The target is a DUF3850 domain-containing protein, and the binder is a helical miniprotein of 94 residues.

Target sequence: MEHFLKIQPQYFEEVRNGNKSFEIRKNDRDFKVGDTLYLQEYNPLAQEYTGEVVKREITYITNYAQQENYIVMAIV

Starting binder: DELKELKEFANFVSEFIEKLEKEKDAAKLLYEFIDEAKEAAKNNAVLQQIVEAFVKLSALKIIRSGKITKKAVRKFLKNMLFTIEDFIDDLENQ

This is the structural model for those sequences.
Amino acid sequence: MEHFLKIQPQYFEEVRNGNKSFEIRKNDRDFKVGDTLYLQEYNPLAQEYTGEVVKREITYITNYAQQENYIVMAIV
Amino acid sequence: DELKELKEFANFVSEFIEKLEKEKDAAKLLYEFIDEAKEAAKNNAVLQQIVEAFVKLSALKIIRSGKITKKAVRKFLKNMLFTIEDFIDDLENQ
């Protein structure tokens, strides 16, 4: 399954560089290991997308997903 | 307050990044961080998830590599800090 998520420019750069390899998101959709994330660079102050996107795959989700408001995901 | 606890944990990680730059023994610093992070997170479900994921998928890989370097430990700590700070900013922008 494919998920489209907003990410602020400073963290987008760290994901792109391989320096940030985890995402914490609200548990408001059916995230699964093997799903694709499209992280869309979004400037919240300007309220606009920059047009940059990075594609990652979920490789791990915490065991608490069904009981927590938020989940931690590893991505490559 | 969840946001306050996340900010306190982020400061804790930042302090360890600073401590690492002065530490001669990167392995000692990494093991100390893991122990203290688990204790700091023990009563907070989100922090427990963060610590569990980072230890299992990042810290253990460094340890099992057989060579715990300052560069590797710095990257581990900064990855955690970026991830927590990104989450904090998301919460503040809702």
């Amino acid at each position: 399954m494919e998920h489209f998520l907003k990410i602020q420019p400073q963290y987008f750069e760290e994901v792109r560089n391989g320096n940030k390899s985890f995402e914490i998101r609200k548990n408001d959709r059916d995230f699964k290991v093997g799903d694709t994330l499209y992280l869309q660079e979004y400037n919240p102050l300007a309220q606009e997308y920059t047009g940059e996107v990075v594609k990652r795959e979920i490789t791990y989700i915490t065991n608490y997903a069904q009981q927590e408001n938020y989940i931690v995901m590893a991505i490559v | 307050d969840e946001l306050k606890e996340l900010k306190e944990f982020a400061n804790f990680v930042s302090e360890f990044i600073e401590k690492l730059e002065k530490e001669k023994d990167a392995a000692k610093l990494l093991y100390e961080f893991i122990d203290e992070a688990k204790e700091a997170a023990k009563n907070n479900a989100v922090l427990q998830q963060i610590v569990e994921a980072f230890v299992k998928l990042s810290a253990l890989k460094i340890i099992r590599s057989g060579k715990i370097t300052k560069k590797a430990v710095r990257k581990f700590l900064k990855n955690m800090l970026f991830t927590i700070e990104d989450f904090i900013d998301d919460l503040e922008n809702q």

The site centres on a patch of target strands carrying F22, I24, Y60 and Y70, bordered by helical Y11 and loop residues N19 and K20. The binder lays helices 3 and 4 across it. All structures and binding outcomes here come from prediction, and none has been measured.

## Round 1: D86L

Binder D86, in helix 4, rests against target Y11 and forms a salt bridge with K20, close to the like-charged E23. The predicted effect of D86L on binding is strongly negative. No reliable pose emerges. Losing the salt bridge probably costs more than relieving the repulsion returns, and the start remains the running best.

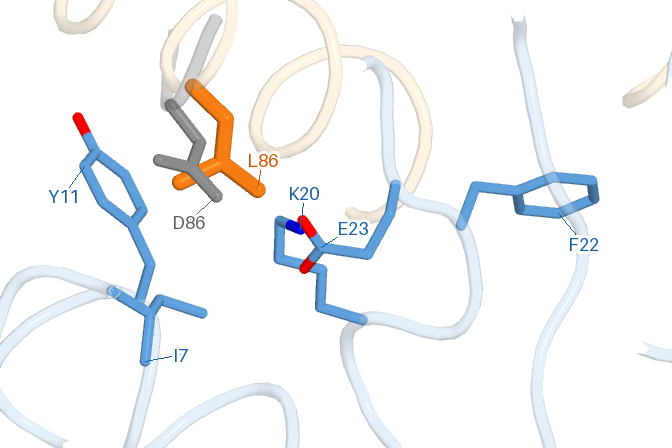
D86L, with the old side chain gray, the new one orange, and target residues including Y11, K20 and E23 blue. These views use one predicted model apiece and draw its polar contacts as dashes; the text counts only contacts that most of the models share.

## Round 2: Q49Y/A53L/F82E

In helix 3, Q49 hydrogen-bonds to target T62, and A53 sits against target F22 and Y60. In helix 4, F82 covers target E14, N19 and K20. Against the running best, this variant loses heavily on predicted affinity. It cannot be placed with confidence. Crowding along helix 3 or an acid beside target E14 could be responsible.

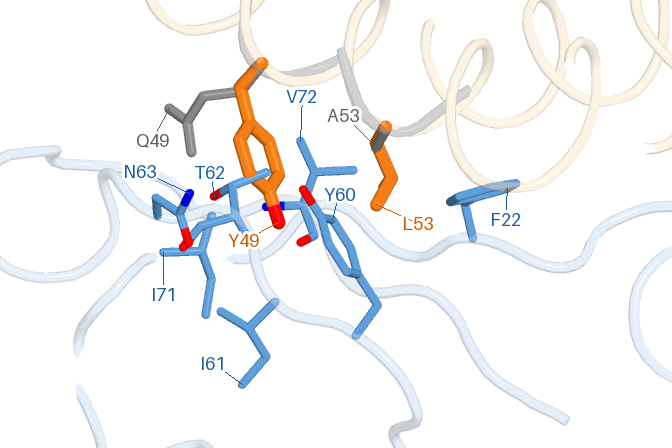
Q49Y and A53L near target F22, Y60 and T62.

## Round 3: K56A

K56, in helix 3, leans on target Y60. K56A is roughly binding-neutral in the model and is not kept. Alanine makes no lasting contact, while binder E52 picks up target Y64. The lysine contact seems dispensable, or at least easily offset.

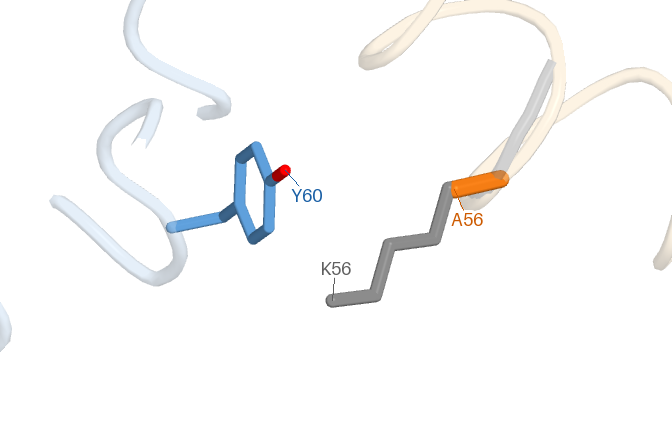
K56A beside target Y60.

## Round 4: D86F

An aromatic ring replaces the aspartate that meets target Y11 and K20. Taken alone, the D86F variant is expected to bind far less tightly than the running best. No convincing complex forms. As with leucine, hydrophobic bulk appears unable to stand in for the charge pair.

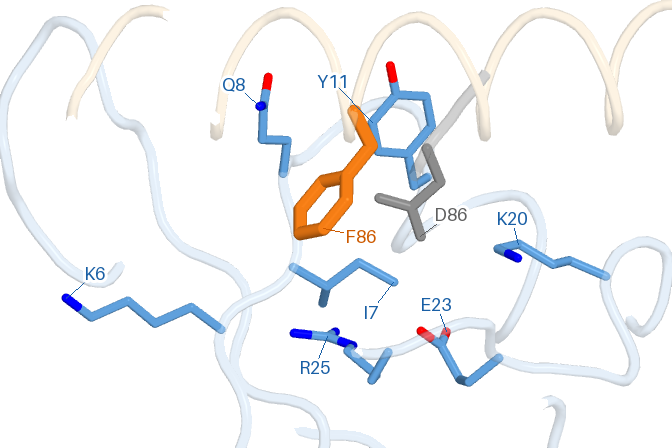
D86F among target Y11, K20, E23 and R25.

## Round 5: Q49A/F82Y

Binder Q49 touches target T62 and Y64, and F82 lies over target E14, N19 and K20. Note that Q49A/F82Y is expected to leave the strength of the complex about unchanged. A49 still touches T62 without the hydrogen bond, and Y82 keeps E14 and K20. That bond looks inessential, though the pair is not carried forward.

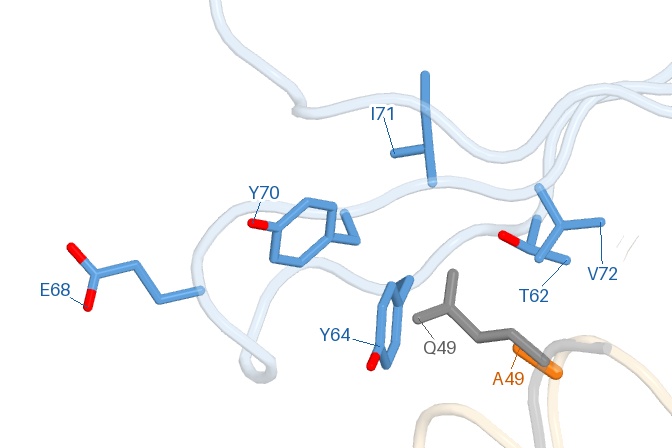
Q49A near target T62, Y64 and V72.

## Round 6: Q49K/E85Y/L91G

Q49 bonds to target T62, while in helix 4, E85 meets target Y11 and L91 meets target Y70. The computed effect on binding is sharply negative. The pose becomes uncertain. Glycine removes packing and tends to destabilize helices, but any of the three substitutions could be at fault.

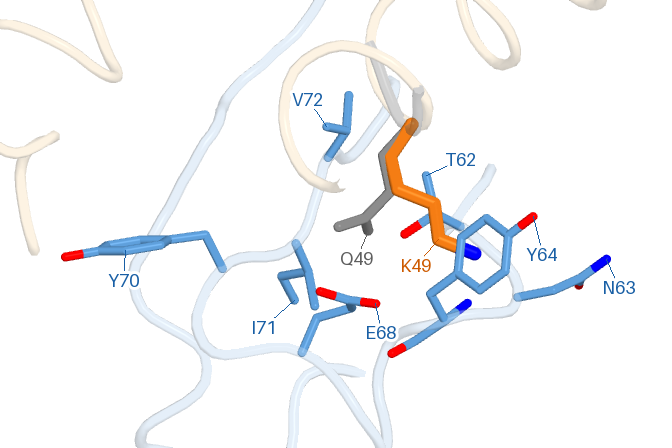
Q49K near target T62, Y64 and E68.

## Round 7: I50T

I50, in helix 3, presses against target I24. Against the running best, the I50T variant wins on predicted affinity and takes its place. Threonine only grazes target I24 and V72, and binder V46 now reaches I24. The smaller side chain may let the helix settle more comfortably onto the strands.

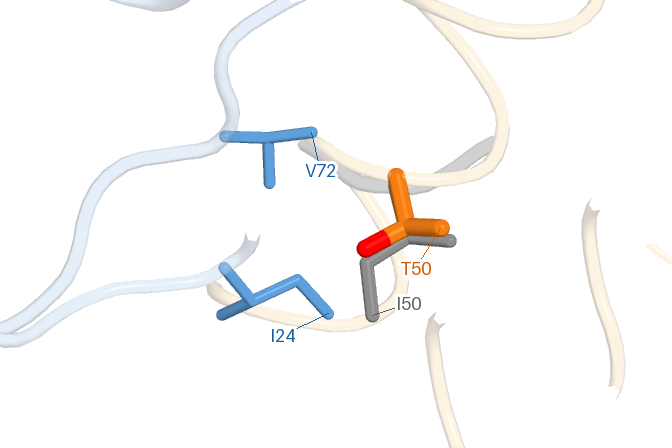
I50T beside target I24 and V72.

## Round 8: K75I/D86S/Q94E

K75, in helix 4, brushes target G18 and N19, D86 pairs with target K20, and terminal Q94 skims target Y70. The combination is a large loss for modelled binding. I75 grazes target E14, and E94 gains a salt bridge to target K26. S86 keeps Y11 but loses K20, and binder N79 slips off target N19. Earlier rounds make D86S the likeliest culprit, although it is not isolated.

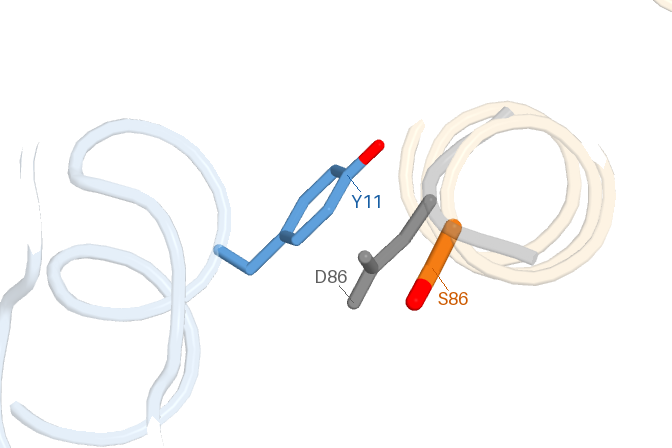
D86S beside target Y11.

## Round 9: T50W/N79Q

T50 lightly touches target I24 and V72, while N79, in helix 4, hydrogen-bonds to the backbone and side chain of target S21. This variant is predicted to bind much less tightly than the running best. W50 lies against I24 and V72, and Q79 reaches target F22 but keeps only the backbone bond to S21. Binder V46, A53 and F82 lose target I24, F22 and N19 respectively, suggesting that added bulk props the interface open.

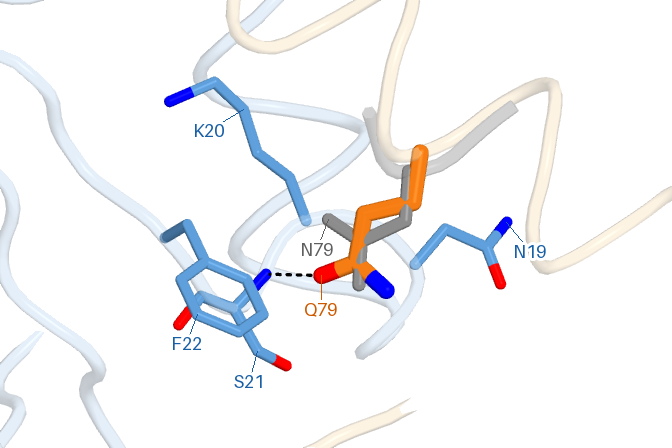
N79Q against target N19, K20, S21 and F22.

## Round 10: T50I/D90Q

Isoleucine returns to position 50 beside target I24, and D90, in helix 4, starts with only glancing contact to target Q8 and R25. The pair is expected to leave the complex about as strong as before and is not kept. Q90 bonds to the I24 backbone and rests on R25, while I50 takes over the I24 contact from binder V46. The glutamine may be offsetting the cost of undoing I50T.

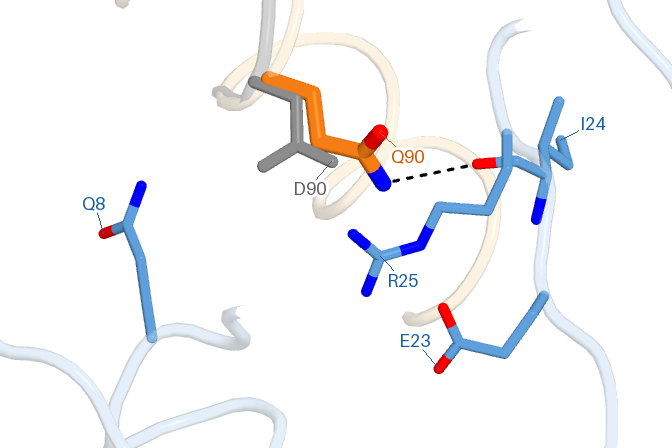
D90Q near target Q8, E23, I24 and R25.

## Round 11: K75M/L91I

Binder K75 is marginally in contact with target G18 and N19, and L91 lies on target Y70. The effect on predicted binding is strongly negative. There is no dependable pose, so contacts cannot explain why such modest substitutions cost so much.

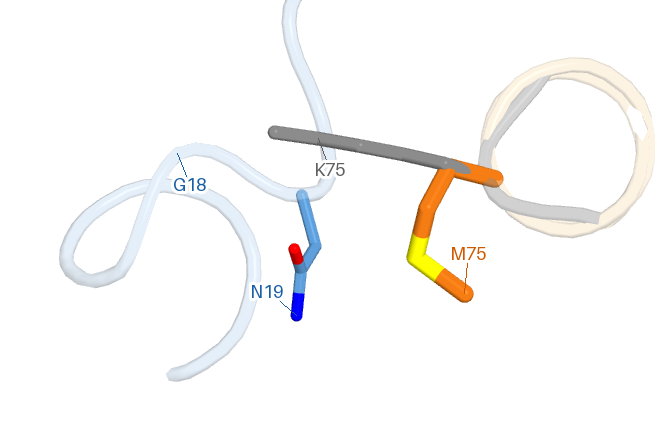
K75M near target G18 and N19.

## Round 12: K56I

The lysine lying against target Y60 becomes isoleucine. Against the running best, K56I loses badly on computed affinity. The binder finds no well-defined placement. Since alanine was tolerated earlier, the trouble is probably the branched side chain, which may fit poorly in this helix or against Y60.

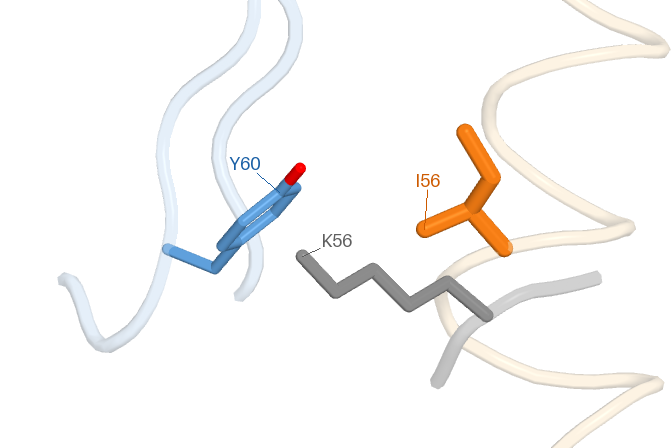
K56I beside target Y60.

## Round 13: L6M

L6, in helix 1, has no persistent contact with the target. L6M is essentially binding-neutral in the prediction. Methionine makes no steady contact either, which would account for the tie, and the running best stands.

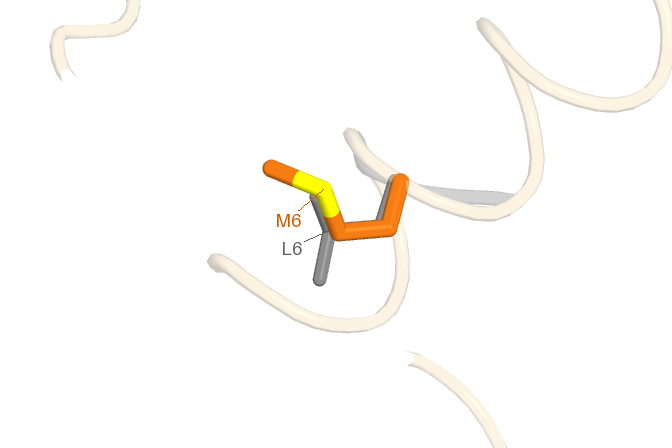
L6M, with no target residue close enough to draw.

## Round 14: E2L/D35K/E85M

E2 in helix 1 and D35 in helix 2 have no steady target partner, while E85 meets target Y11 through packing and a backbone hydrogen bond. Taken together, these substitutions are predicted to bind the target more tightly, and the variant becomes the running best. L2 now rests on target Y70, M85 preserves both Y11 interactions, and K35 stays off the interface. Added hydrophobic contact or reduced negative charge could help, but their shares cannot be separated.

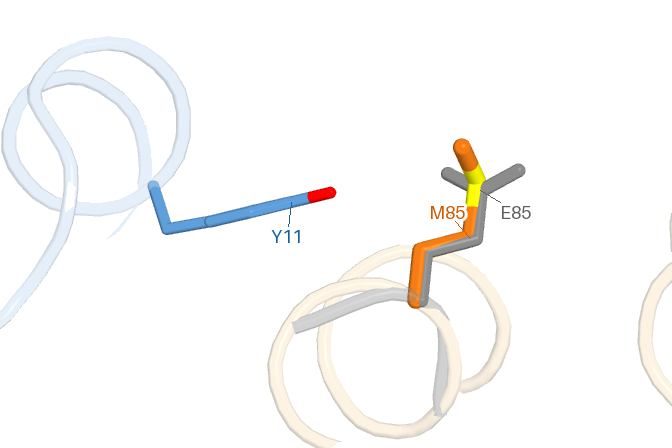
E85M beside target Y11.

## Round 15: L6M/L57V

L6 is still off the interface, while L57, in helix 3, sits on target F22 and Y60. L6M/L57V is expected to strengthen the complex, and both are carried forward. V57 keeps both rings and adds target A74, and M6 grazes target I24. Binder Q49 trades its T62 hydrogen bond for bonds to the backbone of target Y70 and V72, while binder L91 leaves Y70. Valine may let helix 3 reseat, though methionine, neutral before, could contribute in this new background.

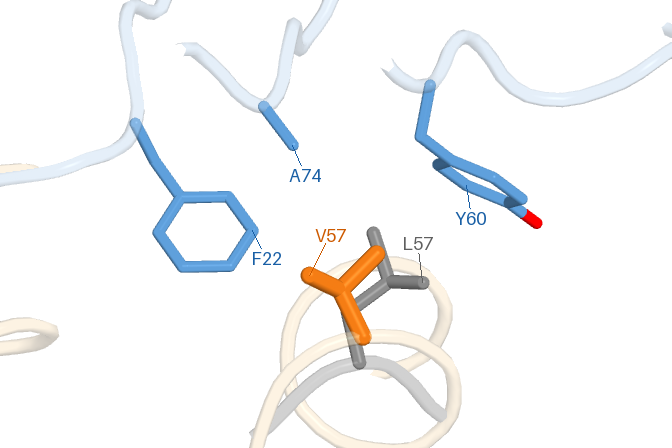
L57V against target F22, Y60 and A74.

## Round 16: S58A/I88V

S58, in helix 3, touches target F22, and I88, in helix 4, has no regular target contact. The modelled effect on binding is about neutral, so neither is kept. A58 still touches F22 and V88 remains out of contact, suggesting that the serine hydroxyl matters little.

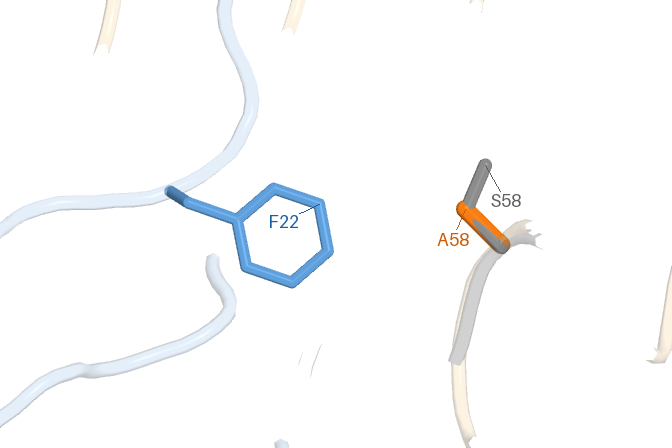
S58A beside target F22.

## What the target wants

The best design overall comes from round 15 and carries E2L/L6M/D35K/I50T/L57V/E85M. Its predicted binding is far better than the start's, and its interface is modelled with confidence.

Final binder: DLLKEMKEFANFVSEFIEKLEKEKDAAKLLYEFIKEAKEAAKNNAVLQQTVEAFVKVSALKIIRSGKITKKAVRKFLKNMLFTIMDFIDDLENQ

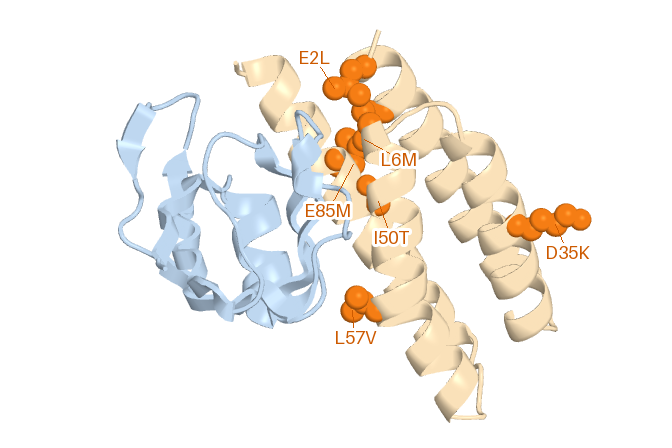
The final complex, with the target pale blue, the binder pale orange, and side chains that differ from the start as orange spheres.

On helix 4, the predictions favor aspartate at 86, paired with target K20; every variant with leucine, phenylalanine or serine there fares far worse. The best model also keeps binder N79 bonded to target S21, an aromatic residue at 82 over target E14 and K20, and T83 and F87 on the hydrophobic strand patch. Binder M85 and D89 hold target Y11.

On helix 3, the predictions favor compact side chains facing target F22, I24 and Y60: threonine at 50, alanine at 53 and valine at 57, with glutamine at 49 reaching the target backbone. Position 56 accepts lysine or alanine but not isoleucine. From helix 1, leucine at 2 can add cover for target Y70.

The predictions disfavor variants with extra bulk at binder positions 49, 50 or 53, or with L91 replaced. Those warnings come from combined substitutions, so they are less certain than the ones against removing D86 or placing isoleucine at 56.